# Designing a nanobody against a Sel1 repeat protein

The target is a Sel1 repeat family protein from Linnemannia schmuckeri.

Target sequence: MDLVQTIISASHGDKNAQVAVGDMYRDDKGVPQDYQAAMDWYLKAAEQGHADSHYNIGVLYDYGRAQHWGAYDYDHGVSQDYTKAAEWYTKTADQGYELAKKALEDLKKPKPGVAVE

Starting nanobody, numbered sequentially along the chain: DVQLVESGGGLVQPGGSLRLSCAASGDIFDIPRMGWYRQAPGKQRELVATINSEGSTRYADSVKGRFTISRDNAKNTVYLQMNSLRPEDTAVYYCNAIVRVGRYAWDPYWGQGTLVTVSS

Computed backbone of the complex, before any changes:
């Protein structure tokens, strides 16, 4: 089964599989949605130098789930934190990752759905 | 670039129905998750419903049994069927999508919103 095989590969240290398991938790794919679990798996891949994982961690902090995506998020996990988002984006932007460079520039602009007075 | 375009908002009487649509276009690898959020005057934006690429759905308690989310993966389009509408459903409704924009990278996108007014 794709889900079971992906988890096995991720547990054995395959960093692309670790990203895929993180995505499954982000997307409620075969597991209940859990952004903290997604963060934990992205962190494992990031420890192995996975540039996309640095960016994905940045996105999680940039948008935060518990505050902006509504009461259905079952994780208690990733609060919005623009400072941490910038830190994670910077780790991969300094190595030429274009999405992270753009995200750092976009942090200077309002995001849809971020703030209501 | 990815663009989300909503349609289907408008004025309706209490108890009425509306169907919202949102089409995604642009450089899209796939769209793991699409959804609808709403923002009433003076309130924070809140989740209404989401649907992943496998068809699994989730709803706000306030809309369960009245609203139905669905998607057409071939058209990259998400729908919200809103039945038994109430004045408290009045809000700007925003389409949202998590879009894969790289091999392992994703980003959320938002539409500009469509106004739904439920009033006598």
């Amino acid at each position: 089964m794709d889900l079971v095989q992906t988890i096995i590969s991720a547990s054995h240290g395959d960093k692309n599989a670790q990203v895929a398991v993180g995505d499954m938790y982000r997307d409620d794919k075969g597991v209940p949605q859990d952004y903290q679990a997604a963060m934990d798996w992205y962190l494992k891949a990031a420890e192995q130098g996975h540039a996309d994982s640095h960016y994905n961690i940045g996105v999680l902090y940039d948008y935060g789930r518990a505050q902006h995506w509504g009461a259905y998020d079952y994780d208690h996990g990733v609060s919005q934190d623009y400072t941490k988002a910038a830190e994670w984006y910077t780790k991969t932007a300094d190595q030429g990752y274009e999405l992270a460079k753009k995200a750092l520039e976009d942090l200077k602009k309002p995001k849809p759905g971020v703030a209501v007075e | 670039d990815v663009q989300l375009v909503e349609s289907g908002g408008g004025l309706v009487q209490p108890g009425g129905s509306l169907r919202l649509s949102c089409a995604a276009s642009g450089d899209i690898f796939d769209i793991p998750r699409m959804g609808w959020y709403r923002q009433a005057p003076g309130k924070q934006r809140e989740l209404v419903a989401t649907i992943n690429s496998e068809g699994s759905t989730r709803y706000a308690d306030s809309v369960k049994g009245r609203f139905t989310i669905s998607r057409d993966n071939a058209k990259n389009t998400v729908y919200l069927q809103m039945n038994s509408l109430r004045p408290e459903d009045t809000a700007v409704y925003y389409c949202n999508a998590i879009v894969r924009v790289g091999r392992y990278a994703w980003d959320p996108y938002w539409g500009q919103g469509t106004l739904v007014t439920v009033s006598s």

All structures and binding outcomes here are computer predictions, not measurements.

## The three CDR loops

How do R33S in the binder's CDR1 and W106F in its CDR3 compare with the start?

Prediction: The variant scores below the starting design, which remains the baseline. Neither has a reliable modelled position on the target, so contacts cannot explain the difference.

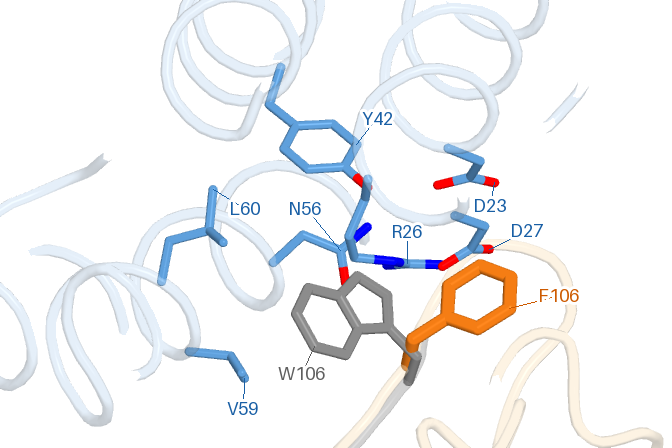
W106F near target R26, Y42 and N56, with the old side chain gray, the new one orange and target residues blue. Throughout, dashed lines are the polar contacts of just the one model drawn; some don't hold up in repeat predictions, and the text doesn't count them.

What do I98V and P108F, both in CDR3, do?

Prediction: This pair scores far above the start and becomes the baseline. The binder now docks convincingly, with V98 against target R26 and F108 among target Y35, V59, L60, Y63 and H76. That largely hydrophobic patch plausibly suits an aromatic ring, though either mutation could drive the gain.

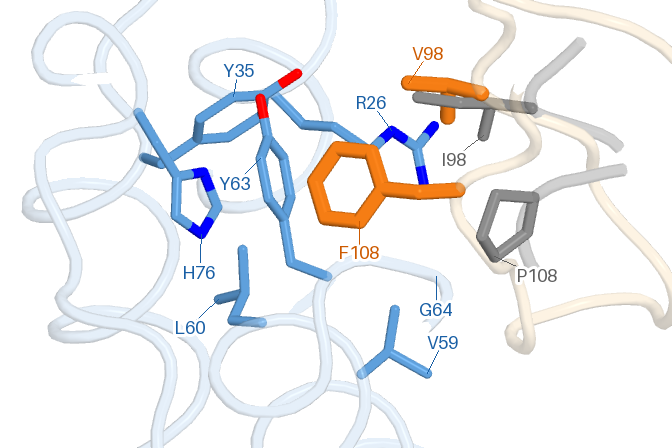
P108F and I98V with target R26, Y35, V59, L60 and Y63.

How do R58Y in CDR2 and V98Y in CDR3 fare?

Prediction: They score far below the baseline, and the docking becomes uncertain. Tyrosine cannot replace binder R58's salt bridge to target D28, and it may be too bulky where V98 meets target R26.

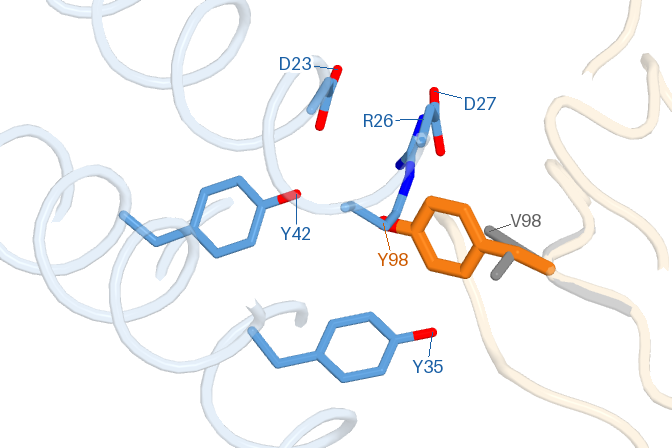
V98Y overlaid on the earlier pose, near target D23, R26 and D27.

What follows from P32T in CDR1 with N52Y in CDR2?

Prediction: The variant scores well below the baseline and has no dependable pose. In the baseline, binder P32 rests against target D27, and binder N52 hydrogen-bonds to the backbone of D27 and D28. A large ring may not fit where that small amide does.

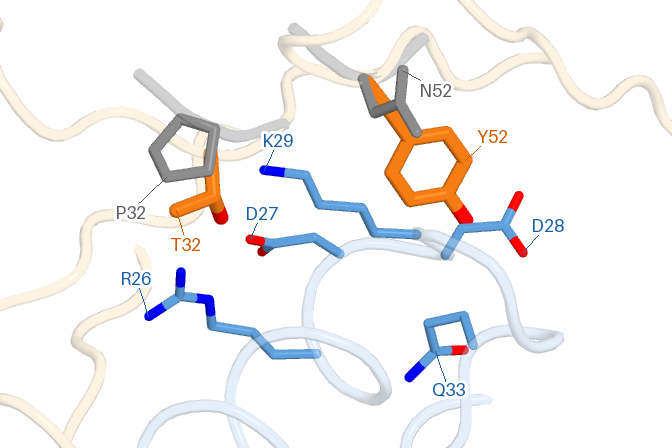
N52Y and P32T overlaid on the earlier pose, beside target D27, D28 and K29.

## CDR3 and the target's helices

What happens with V101A and D107P in CDR3?

Prediction: Together they score far below the baseline, with no trustworthy placement. Alanine offers less surface to target L99 than valine does. Proline restricts the backbone and cannot reproduce the salt bridge from binder D107 to target R65. Either could contribute.

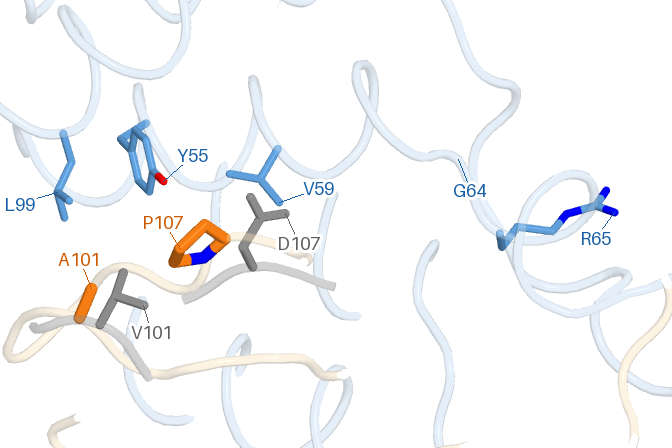
D107P and V101A with target V59, R65 and L99.

And with two CDR3 leucines, A105L and F108L?

Prediction: The result scores far below the baseline. L105 reaches beyond target Y55 to Y97 and L99, but the binder shifts, and L108 keeps only Y63 from the phenylalanine's patch. Binder Y104 also loses its backbone hydrogen bond to target N56. Added bulk at 105 may displace the loop.

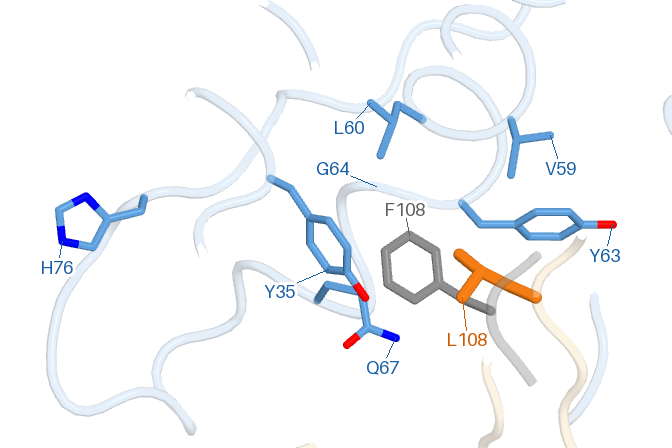
F108L with target Y35, V59, L60 and Y63.

Where do R58Y and F108Y leave the design?

Prediction: It scores below the baseline. In a shifted pose, binder Y58 lies against target Y72 instead of pairing with D28. Y108 touches target V59, Y63 and R65 but leaves Y35, L60 and H76, perhaps because its hydroxyl suits that patch poorly.

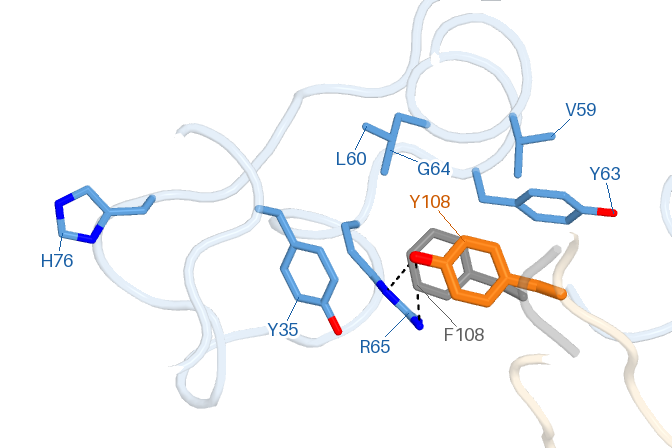
F108Y with target V59, L60, Y63 and R65.

## Around the target's R26 to Q33 segment

What is the effect of R33E in CDR1 plus R100I in CDR3?

Prediction: This variant scores far below the baseline. Binder R33 lies against target D27 and hydrogen-bonds to Y35, whereas E33 bonds only to target Q33. Position 100 just grazes target R26 either way, so suspicion falls on the new negative charge near D27.

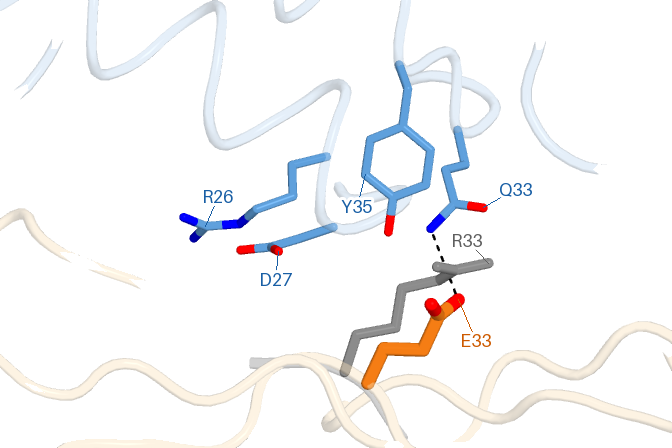
R33E with target D27, Q33 and Y35.

How does N52R in CDR2 fare alone?

Prediction: It scores below the baseline. Arginine touches target D28 but gives up the hydrogen bonds to the D27 and D28 backbone, and binder R33 and E54 lose contacts with target D27 and K29. A precise, short polar fit seems to matter more here than opposite charge.

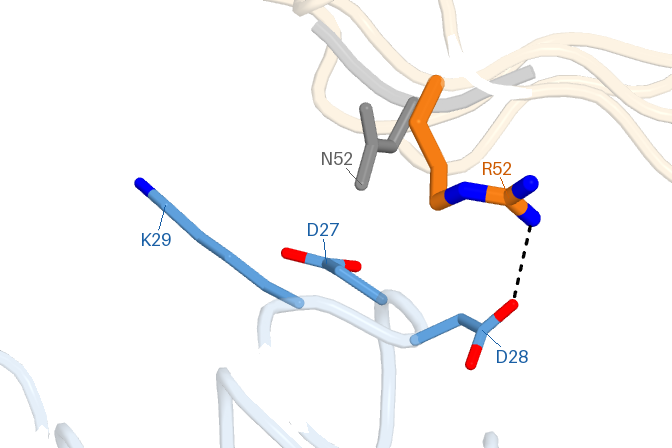
N52R with target D27, D28 and K29.

## CDR3 and its neighbouring loops

What does V101L in CDR3 do?

Prediction: The variant scores above the baseline and replaces it. Leucine keeps the contact with target L99, and its extra reach may improve the hydrophobic fit. Elsewhere, binder W110 meets target W69, while binder R100 comes near the like-charged target R26.

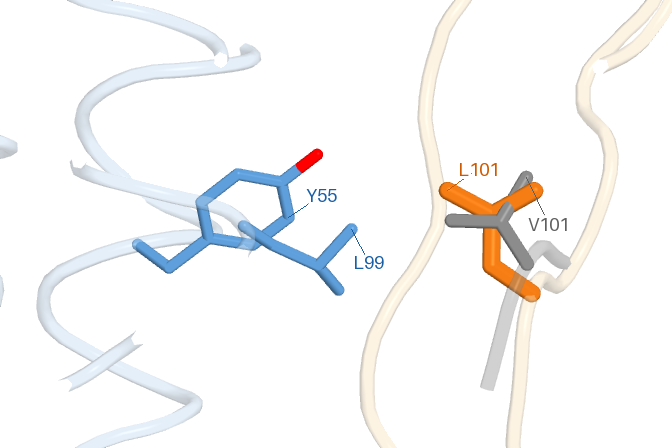
V101L with target Y55 and L99.

How do R33Y and W106H compare?

Prediction: They score far below the new baseline, in a shifted pose. Binder W106 nestles among target R26, Y42, N56, V59 and L60. Histidine hydrogen-bonds to R26 and N56 but leaves V59 and L60, possibly a poor trade. Binder Y33 also lacks arginine's bond to target Y35.

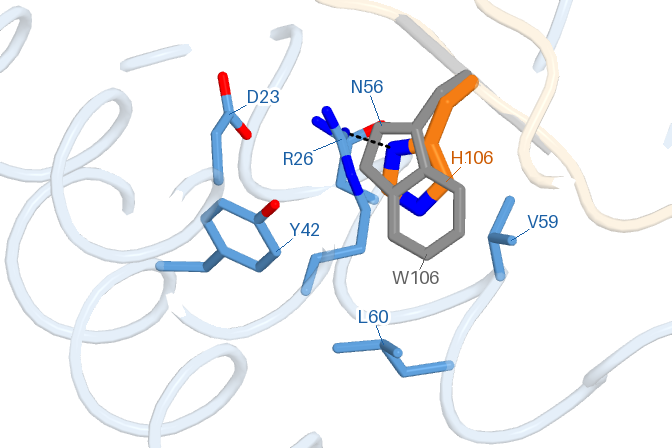
W106H with target R26, Y42, N56, V59 and L60.

What about E54M in CDR2 with D107V in CDR3?

Prediction: The pair scores a long way below the baseline. Two salt bridges disappear, from binder E54 to target K29 and from binder D107 to target R65. M54 still touches K29, but the pose moves, V107 trades target V59 for Y63, and binder F108 loses target L60.

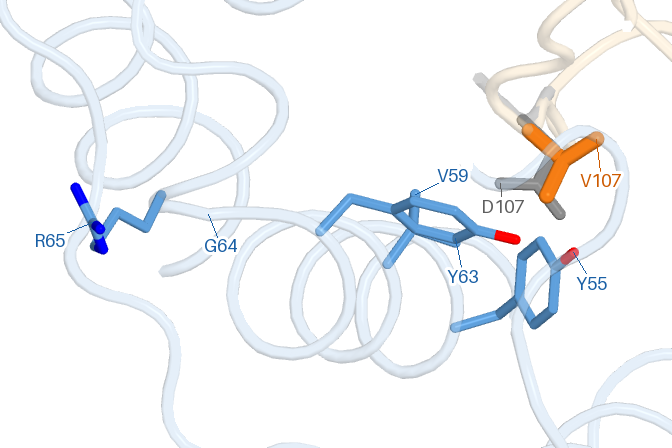
D107V with target V59, Y63 and R65.

What comes of R33G and L101F?

Prediction: This variant scores far below the baseline. The binder shifts, and neither new residue holds a lasting contact. Glycine has no side chain to reach target D27, Q33 or Y35, and phenylalanine may be the wrong shape for the spot beside target L99.

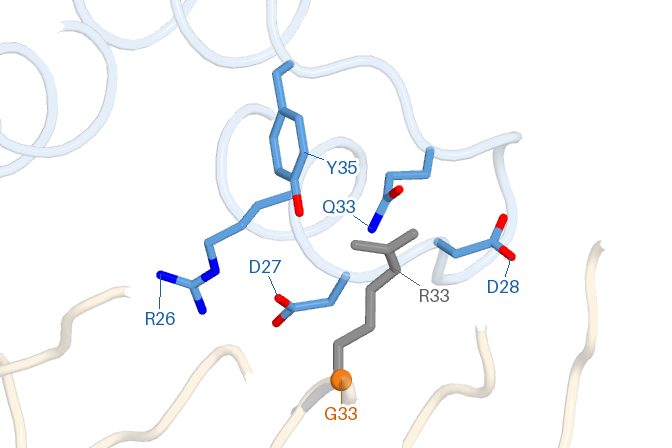
R33G with target D27, Q33 and Y35.

## CDR3 positions 105 to 107

How does the binder respond to A105I and D107F?

Prediction: It scores far below the baseline. Like leucine earlier, I105 adds target Y97 and L99 while the pose moves. F107 keeps target V59 without the R65 salt bridge, and binder Y104 loses its hydrogen bond to target N16.

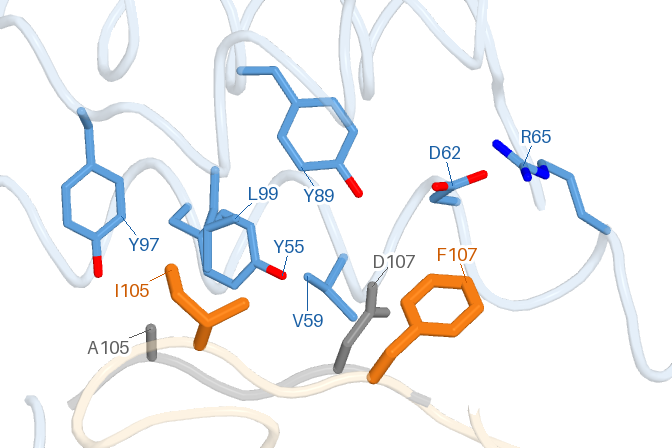
D107F and A105I with target Y55, V59, R65, Y97 and L99.

What does A105K do by itself?

Prediction: Alone, it scores far below the baseline. Lysine leaves target Y55 for L99, the binder shifts, and binder L101 loses its own contact with L99. All three larger residues tried at 105 accompany a displaced pose, suggesting room for only a small side chain.

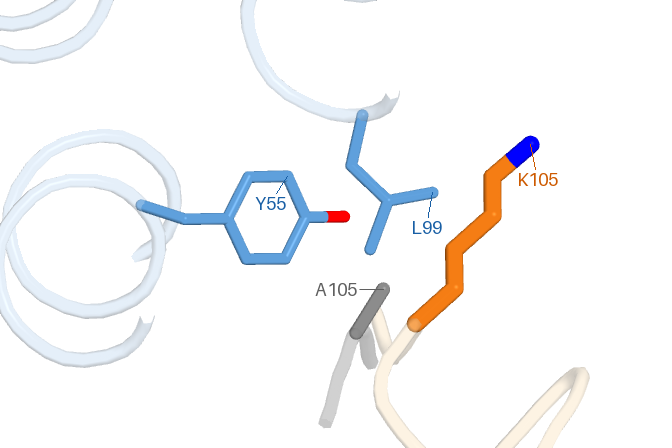
A105K near target Y55 and L99, with the old binder overlaid on the new pose.

And W106E by itself?

Prediction: The mutation scores far below the baseline, and the model can no longer place the binder reliably. Although target R26 offers a positive charge, glutamate probably cannot replace a ring that also covers target Y42, V59 and L60.

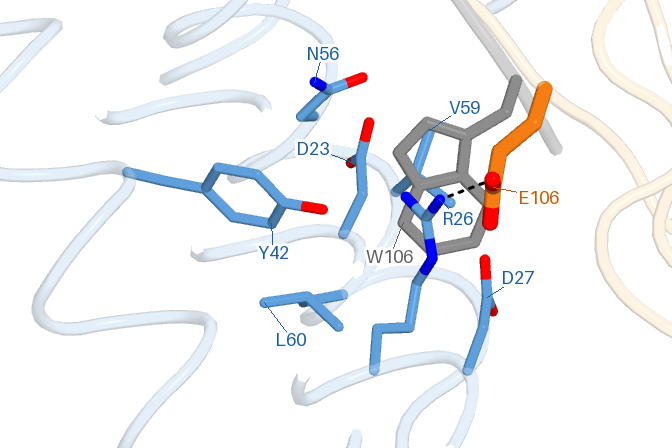
W106E with target R26, Y42, V59 and L60.

What results from W106F with D107N?

Prediction: This variant scores above the baseline and takes its place. F106 keeps tryptophan's neighbours, exchanging the hydrogen bond to target Y42 for backbone bonds to target Y55 and N56. N107 still touches target V59, so the R65 salt bridge appears dispensable. Neither mutation can be credited alone, and W106F's earlier setback came with R33S in a different background.

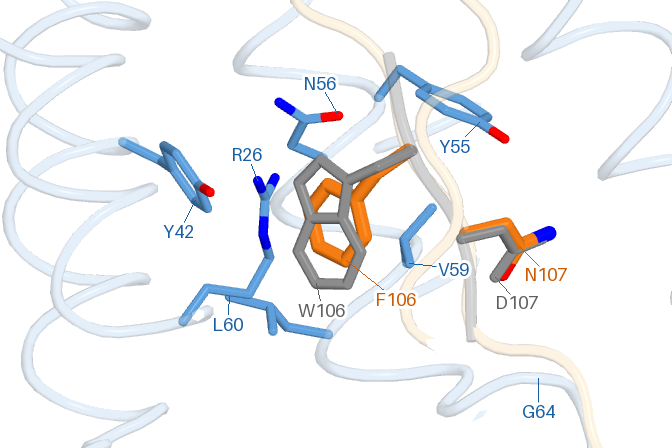
W106F and D107N with target Y42, Y55, N56 and V59.

How do N52Y in CDR2 and N107Y in CDR3 fare?

Prediction: They score far below the baseline, with no credible docking. Both replace small amides with large rings, one at the backbone of target D27 and D28 and the other beside target V59. Crowding at either site could be responsible.

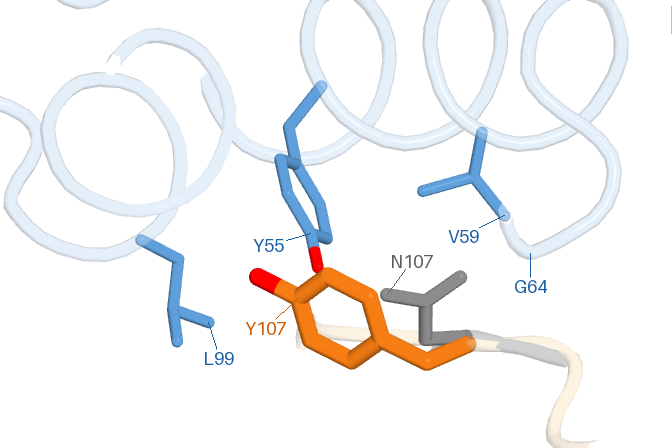
N107Y overlaid on the earlier pose, near target Y55, V59 and G64.

## The interface as a whole

The best design carries I98V, V101L, W106F, D107N and P108F. It scores far above the start and has a confidently predicted interface.

Final sequence: DVQLVESGGGLVQPGGSLRLSCAASGDIFDIPRMGWYRQAPGKQRELVATINSEGSTRYADSVKGRFTISRDNAKNTVYLQMNSLRPEDTAVYYCNAVVRLGRYAFNFYWGQGTLVTVSS

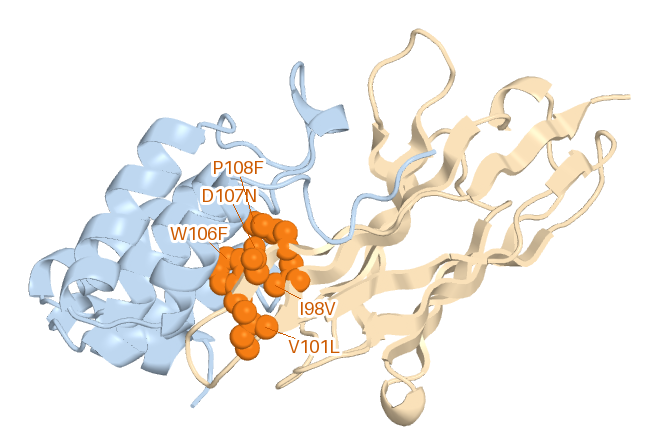
The final complex, with the target pale blue, the binder pale orange and the changed side chains as orange spheres.

The predictions favor a CDR3 that lays phenylalanines at 106 and 108 across the target's V59 and L60 and the surrounding tyrosines. Around them, they favor valine at 98 against target R26, leucine at 101 against L99, alanine at 105 against Y55, and a compact polar residue at 107. Binder Y104, never varied, hydrogen-bonds to target N16 and N56.

The target's charged residues appear to want polar partners. Binder N52 bonds to the D27 and D28 backbone, while binder R33, E54 and R58 form salt bridges with target D75, K29 and D28. Framework R45 adds another with target D73, and framework W110 rests against target Y63.

The clearest things to avoid, each predicted from a single mutation, are arginine at binder position 52, lysine at 105 and glutamate at 106. Paired mutations also argue, less directly, against replacing R33, R58 or F108, adding bulk at 98 or 105, and placing proline or hydrophobic residues at 107.